The binder covers a mixed surface on PTS sugar transporter subunit IIA, where leucines, isoleucines and alanines form a nonpolar patch bordered by polar loops and charged side chains. A minibinder of 92 residues, it lays its first helix across this patch, while a strand, a loop and a second helix meet the edges. All structures and binding outcomes here are predictions from modeled complexes, not measurements.

Target sequence: MQLSDIITPSRVVSSLEGASKKRVLELTAEFIADESQMDSEDVYQGLIDRERLGSTGIGYGVAIPHCRLSCLNDDETRGYLIQLNQGIDFDAIDGQPVELLFVLLVPESTNQVHLNLLAQLADCFSNDQFRHDLQMATDASELYAIACQAFKTAAA

Starting binder sequence: GNKGISPFELNTELMAIASFLLEQKEDGDISKIPKQKLPLSDDNTLTIYKDPKEEKLYYYSNGKEEEKKAIDVKGKTADEIVKLLKEIVKNQ

Backbone model:
Amino acid sequence: MQLSDIITPSRVVSSLEGASKKRVLELTAEFIADESQMDSEDVYQGLIDRERLGSTGIGYGVAIPHCRLSCLNDDETRGYLIQLNQGIDFDAIDGQPVELLFVLLVPESTNQVHLNLLAQLADCFSNDQFRHDLQMATDASELYAIACQAFKTAAA
Amino acid sequence: GNKGISPFELNTELMAIASFLLEQKEDGDISKIPKQKLPLSDDNTLTIYKDPKEEKLYYYSNGKEEEKKAIDVKGKTADEIVKLLKEIVKNQ
């Protein structure tokens, strides 16, 4: 499974407005719910419950919020790319504000962490130019094009 | 070949493993406990799992389950488990 397989143009958000970790996760859950017909409260609760175990901020201004959801079918792993309009305090491992999220939603039946996807995400987001390009993107189409090209290269 | 895992990749993967281990529900069938296989390099794969009943994290290298070691994780947060896992990886 490649990152390009789990993201689509409809799963990308430009300039999400939120000033706190909680508010950003609420707005993210609402977007995901609108895109997927899932219940936004179920998505939010999954994300915040995971976050309470420890921050998903991985450094370099990036977080990878993730959770298992019972409302996903067994083969419906989904990725969402969120560009924030401002850096927010996410308690990230390096203490930096977070400006980019990649949300990973997996079926509750999932018995193994998608370590290959996480390795691909970490590899892509460790690149300074990639993060810069995502932050400078002005709409969701540009965000998707930048991400999709990088994700296909990482799978090579 | 795999050139080895970078610190950034390791942090990302260990955070996800730690949360998965804490979120595991008791299932009653010990033979079905999920095992997470973390490739550290071409020649080194670390297997990690948690028995939800015992509050212990088990780990072993390269399929050698008979050499597994255990660490008590009762009451630990995901961040604390990540720190324990980092020490395990550092000692491989």

Each candidate carries one mutation and is compared with the current lead, the best design so far, which at first is the starting binder.

## Candidate 1: valine in place of Ile17

Ile17, on the binder's first helix, rests against target Leu115. What valine does here is reduce predicted binding, so isoleucine stays. The candidate has no reliable modeled placement, which leaves its contacts unknown. Valine is one carbon shorter and may reach Leu115 less well.

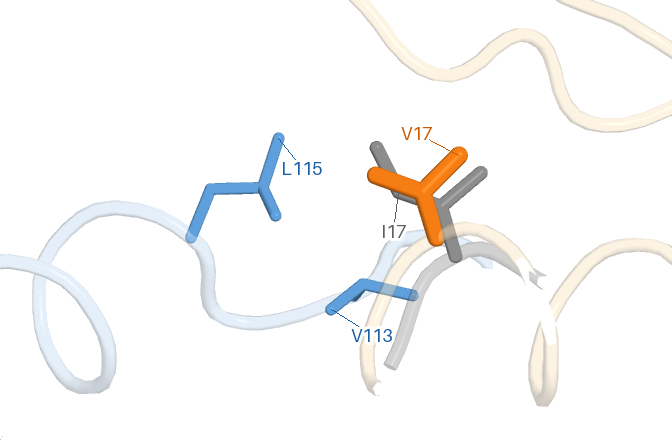
Valine (orange) in place of Ile17 (gray), overlaid on the earlier pose, with target Val113 and Leu115 (blue). These views use one predicted model apiece and draw its polar contacts as dashes; some don't hold up in repeat predictions, and the text doesn't count them.

## Candidate 2: glutamate in place of Met15

On the same helix, Met15 lies against target Thr56 and Ile58, and its backbone forms a hydrogen bond with target Arg50. Glutamate counts as a loss for predicted binding and is set aside. No trustworthy arrangement of the complex emerges, but a plausible cost is that of pressing a charged group against nonpolar Ile58.

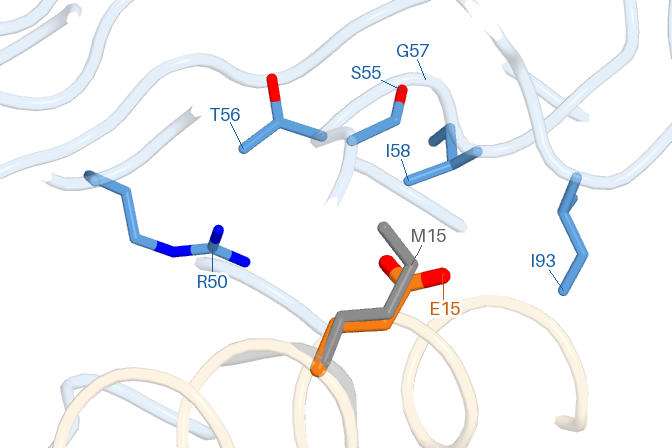
Glutamate in place of Met15, overlaid on the earlier pose, with target Arg50, Thr56, Ile58 and Ile93.

## Candidate 3: lysine in place of Glu13

The binder's Glu13, also on the first helix, touches target Leu115 and Ala119. With lysine, predicted affinity moves sharply upward, and this candidate becomes the current lead.

Lysine touches the same residues. Elsewhere, target Val113 gains contact with binder Ile17 and loses its packing with binder Gln36, and the backbone hydrogen bond from Met15 to target Arg50 disappears. These changes do not readily explain so large a gain. The reversed charge may suit the surroundings, or lysine's longer hydrocarbon stem may lie better on this nonpolar surface.

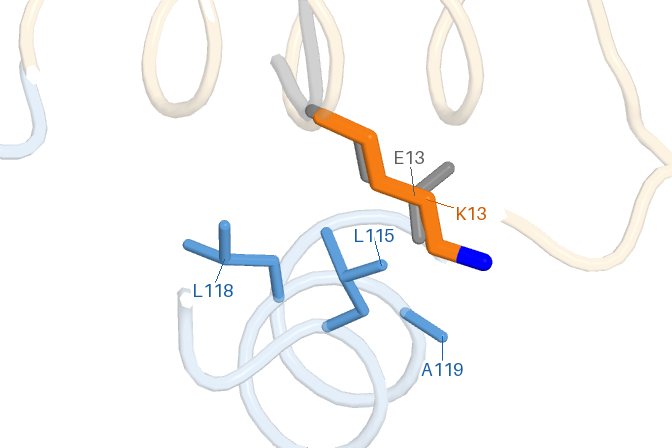
Lysine in place of Glu13, with target Leu115, Leu118 and Ala119.

## Candidate 4: isoleucine in place of Thr12

Thr12 points from the first helix toward target Ile58 and Leu118. Predicted binding after the mutation to isoleucine is far better than that of the current lead, so Ile12 is carried forward with Lys13.

Isoleucine keeps the old contacts and also reaches target Ile64 and Ala122. Both side chains branch next to the backbone, but isoleucine has an ethyl group where threonine has a hydroxyl. It probably fills this hydrophobic site more completely while avoiding the cost of burying a polar group.

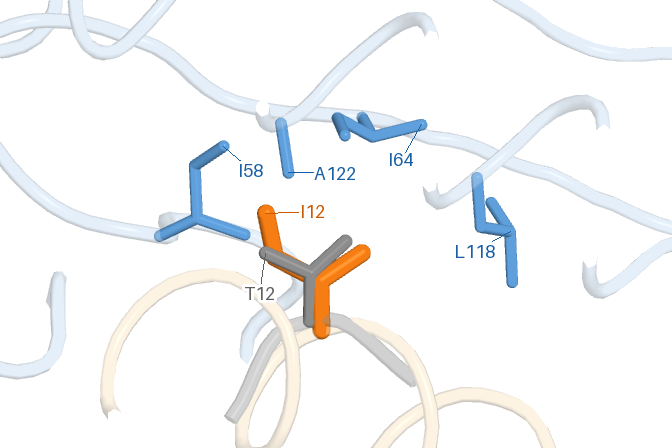
Isoleucine in place of Thr12, with target Ile58, Ile64, Leu118 and Ala122.

## Candidate 5: methionine in place of Pro39

Pro39, on the binder's first strand, only grazes target Leu115. The computed result for methionine is essentially unaltered binding, and the lead keeps proline. Methionine finds no consistent partner, although binder Gln36 gains contact with target Gln112. The position seems too peripheral for a longer side chain to help.

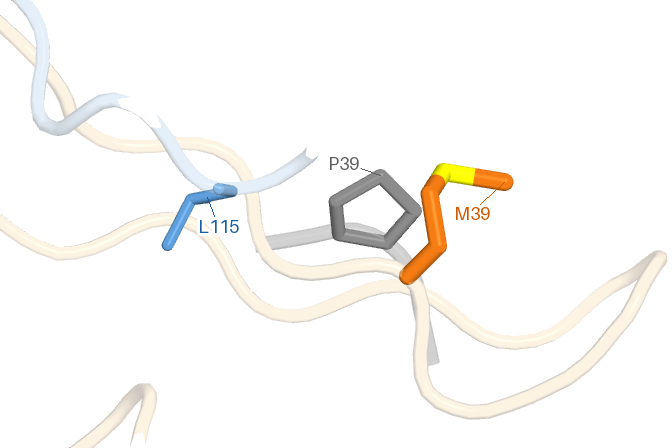
Methionine in place of Pro39, with target Leu115.

## Candidate 6: isoleucine in place of Lys25

Lys25 sits in a binder loop. It forms a salt bridge with target Glu108 in the starting design but only brushes that residue in the current lead. Set against that lead, the isoleucine candidate is predicted to bind far worse and is dropped.

Its position on the target is uncertain, and so faint a contact hardly explains the result. Lysine may supply electrostatic attraction at a distance, or the loop may accommodate a branched hydrophobic residue poorly.

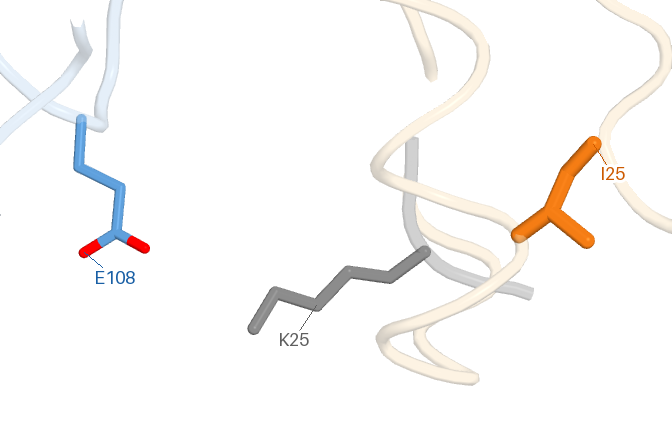
Isoleucine in place of Lys25, overlaid on the earlier pose, with target Glu108.

## Candidate 7: arginine in place of Glu23

Glu23, on the first helix, leans on target Leu53. The effect of arginine is to cut predicted binding severely, and glutamate is retained. The modeled complex is too uncertain to assign new contacts. Target Arg50 and Arg68 lie nearby, so reversing the charge plausibly turns attraction into repulsion.

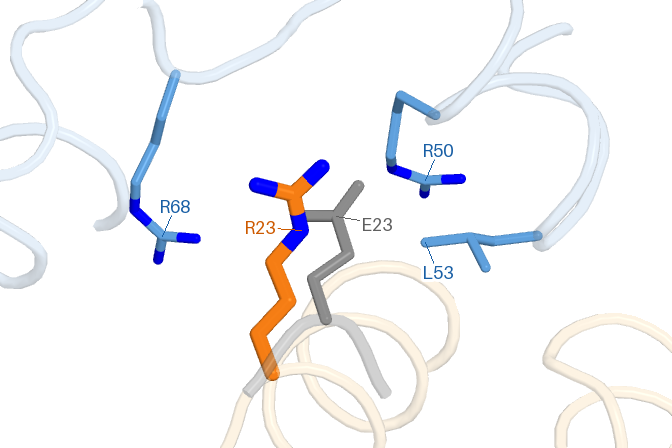
Arginine in place of Glu23, with target Arg50, Leu53 and Arg68.

## Candidate 8: tyrosine in place of Ser19

In the current lead, Ser19 of the first helix sits against target Arg50 and forms hydrogen bonds with it and with target His66. Tyrosine rates as a heavy loss for predicted binding and is not kept. It touches target Arg50 and Leu53 but makes neither hydrogen bond. The large ring probably carries its hydroxyl beyond a polar site that serine fits closely.

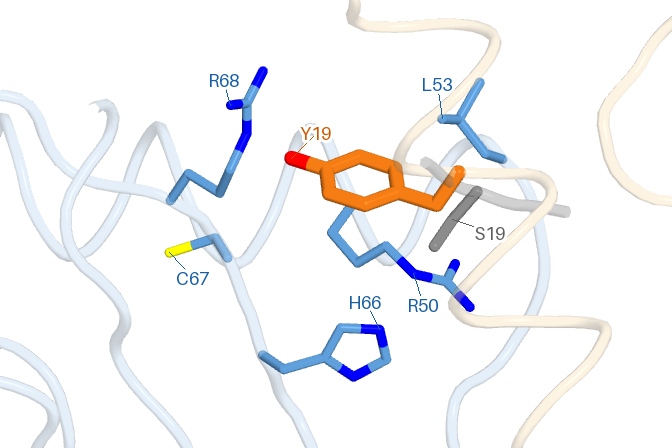
Tyrosine in place of Ser19, with target Arg50, Leu53, His66 and Arg68.

## Candidate 9: tyrosine in place of Glu23

This mutation exchanges the binder's acidic side chain beside target Leu53 for a neutral aromatic one. With tyrosine, predicted affinity falls steeply, and the lead is unchanged. No dependable binding geometry results. Since arginine and tyrosine both fare badly, the position likely needs its negative charge, has little room for bulk, or both.

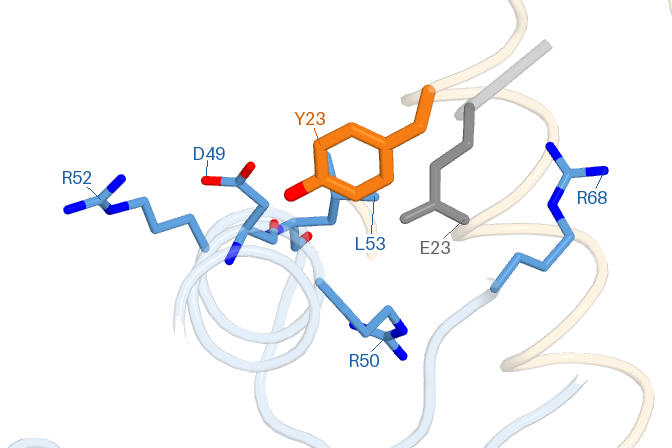
Tyrosine in place of Glu23, overlaid on the earlier pose, with target Arg50, Arg52, Leu53 and Arg68.

## Candidate 10: arginine in place of Gln36

From the binder's first strand, Gln36 forms hydrogen bonds with the backbone of target Asn111 and Val113. Modeled binding after the mutation to arginine is far worse than that of the current lead, so glutamine remains.

Arginine lies against target Gln112 without making those bonds. Binder Lys35 also loses its backbone hydrogen bond to Gln112, and binder Ile17 loses contact with Val113. Glutamine's amide can both donate and accept hydrogen bonds, whereas arginine's longer side chain only donates, which may leave this target loop poorly held.

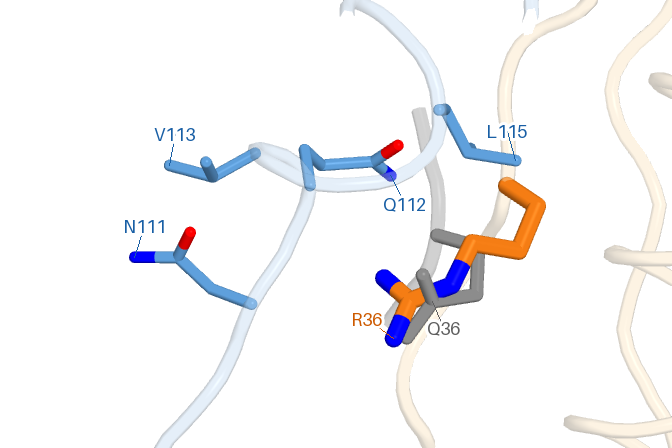
Arginine in place of Gln36, with target Asn111, Gln112, Val113 and Leu115.

## Candidate 11: aspartate in place of Ser19

Here a carboxylate replaces the binder hydroxyl that bonds to target Arg50 and His66. The computed result is much weaker binding, and serine stays.

Aspartate forms a salt bridge with Arg50 and hydrogen bonds with target His66 and His114, but the binder shifts. Its Asn11 gains contact with target Ile93 and its Glu23 pairs with target Arg68, while its Glu9 leaves target Ala119 and its Lys13 leaves both Ala119 and Leu115. The new interactions apparently fail to repay the lost packing and the cost of stripping water from a charge.

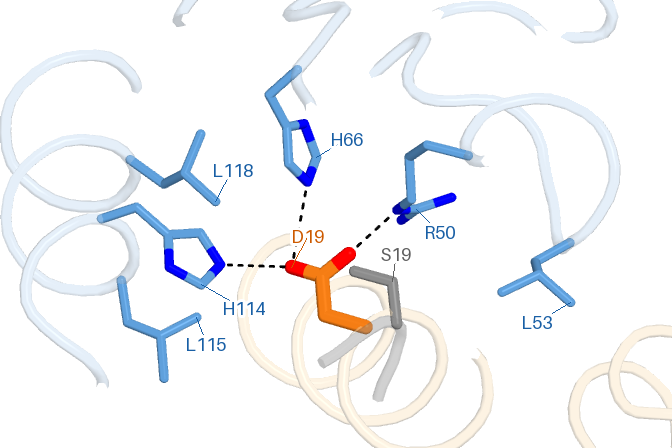
Aspartate in place of Ser19, with target Arg50, His66, His114 and Leu115.

## Candidate 12: glutamine in place of Ala78

Ala78, on the binder's second helix, touches target Leu53, and their backbones share a hydrogen bond. Compared with the current lead, the glutamine candidate is predicted to bind better, so Gln78 joins Ile12 and Lys13.

Glutamine trades the Leu53 contacts for packing against target Gly54 and hydrogen bonds to target Arg50 and the Ser55 backbone. Target Ile64 now meets binder Met15 instead of Ile12, and binder Ser19 loses its bond to target His66. The net gain likely comes from an amide reaching polar groups that alanine cannot.

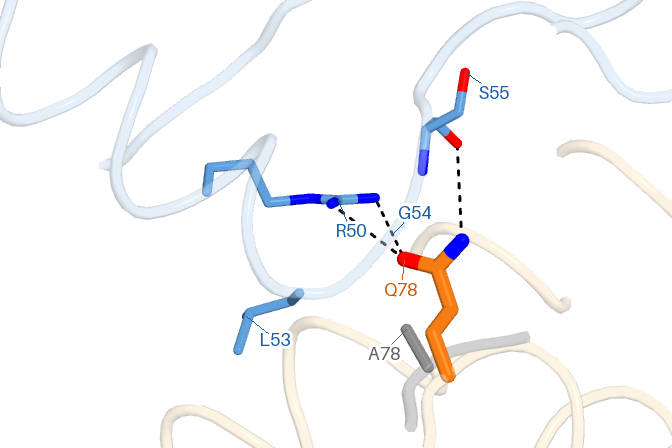
Glutamine in place of Ala78, with target Arg50, Leu53, Gly54 and Ser55.

## Candidate 13: asparagine in place of Phe20

Phe20, on the first helix, sets its ring against target Arg68, Asn111 and Val113. What asparagine does is greatly reduce predicted binding, and it is not adopted.

It forms hydrogen bonds with target Arg68 and His114, and binder Gln36 gains contact with target Leu115. However, binder Lys13, Met15 and Ile17 part from target Leu115, Ile64 and Val113, respectively. The ring seems to help seat the whole helix in a way that a small polar group cannot.

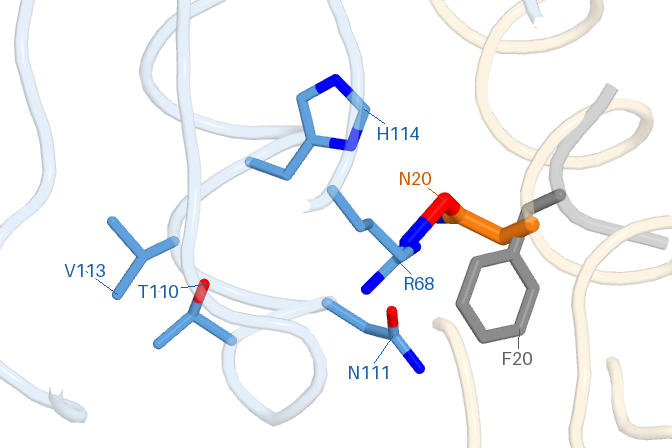
Asparagine in place of Phe20, with target Arg68, Asn111, Val113 and His114.

## Candidate 14: tyrosine in place of Phe8

Early in the first helix, Phe8 nestles among target Ile58, Tyr60, Ala122 and Ser126. Tyrosine can be called neutral for predicted binding, and the lead keeps phenylalanine. The new ring holds the same contacts and adds target Phe125, while binder Ile17 loses target Val113. The shared aromatic ring probably does the work, with little net contribution from the hydroxyl.

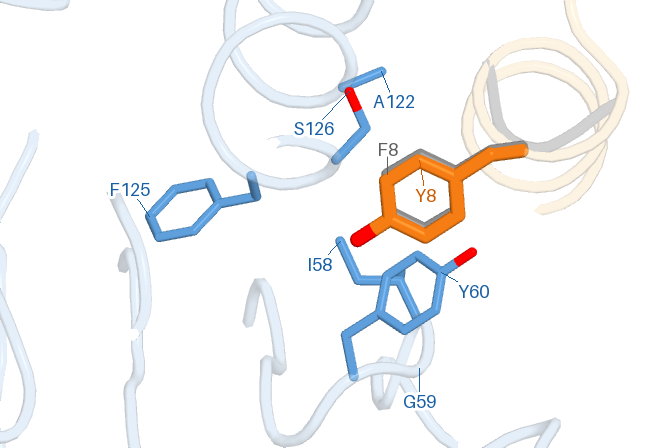
Tyrosine in place of Phe8, with target Ile58, Tyr60, Ala122, Phe125 and Ser126.

## Candidate 15: proline in place of Ala16

Ala16, midway along the first helix, makes only light contact with target His66, Val113 and Leu118. With proline, predicted affinity drops sharply, so alanine stays. The candidate cannot be placed on the target with confidence. Proline lacks the backbone amide hydrogen that a helix needs, and it probably distorts the binder's main contact surface.

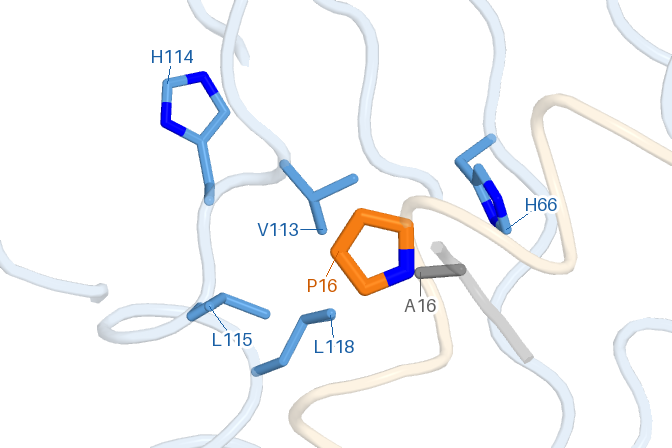
Proline in place of Ala16, overlaid on the earlier pose, with target His66, Val113 and Leu118.

## Candidate 16: isoleucine in place of Ala16

This mutation puts a larger hydrophobic group where the binder's alanine skims target His66, Val113 and Leu118. Predicted binding with isoleucine is worse than that of the current lead, which is retained.

Isoleucine packs against those residues, and binder Phe8, Ile12 and Lys13 gain contact with target Phe125, Ile64 and Leu118, respectively. In exchange, binder Met15, Ile17 and Glu23 lose target Ile64, Leu115 and Leu53. The added bulk may alter how the helix sits, improving one fit at the expense of its neighbors.

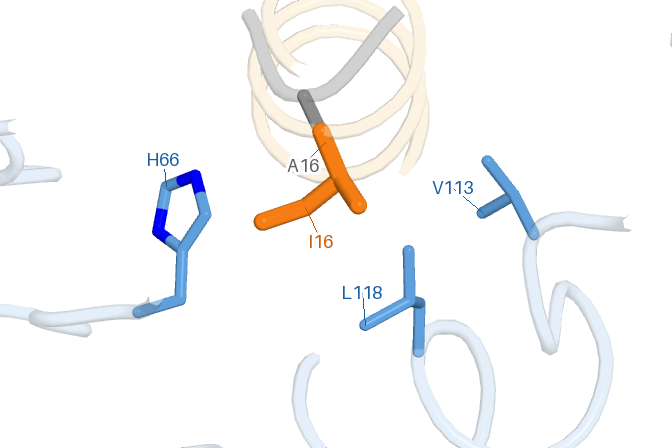
Isoleucine in place of Ala16, with target His66, Val113 and Leu118.

## The final lead and the target's preferences

The best design is candidate 12, with isoleucine in place of Thr12, lysine in place of Glu13 and glutamine in place of Ala78. It is predicted to bind far better than the starting binder, and its interface is modeled with confidence.

Final binder sequence: GNKGISPFELNIKLMAIASFLLEQKEDGDISKIPKQKLPLSDDNTLTIYKDPKEEKLYYYSNGKEEEKKAIDVKGKTQDEIVKLLKEIVKNQ

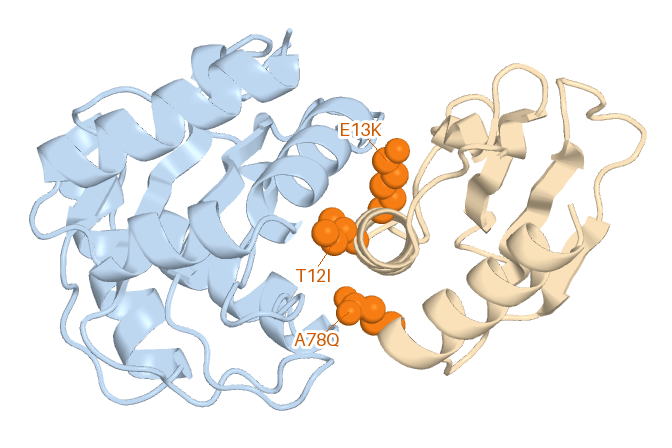
The final complex, with the target pale blue, the binder pale orange and the side chains that differ from the start as orange spheres.

The predictions favor a first helix with a closely fitted hydrophobic face. On the binder, this means phenylalanine or tyrosine at position 8, isoleucine at 12 and methionine at 15 around target Ile58, together with isoleucine at 17 and phenylalanine at 20 near target Val113. Position 16 does best with a small alanine, and position 13 strongly prefers lysine to glutamate.

Around that face, the predictions favor polar side chains of particular length and charge. Binder Ser19 and Gln78 bond to target Arg50, and binder Gln36 holds the backbone of target Asn111 and Val113. Binder Glu23 forms a salt bridge with target Arg68 in the final model, and Lys25 is much preferred to isoleucine in the binder's loop.

The changes to avoid, on these predictions, are proline within the contact helix, added bulk at 16 or 19, negative charge at 15 or 19, smaller residues at 17 or 20, arginine at 36 and loss of the acid at 23. A new hydrogen bond or salt bridge is best judged together with the packing lost elsewhere, since it can accompany much weaker predicted binding.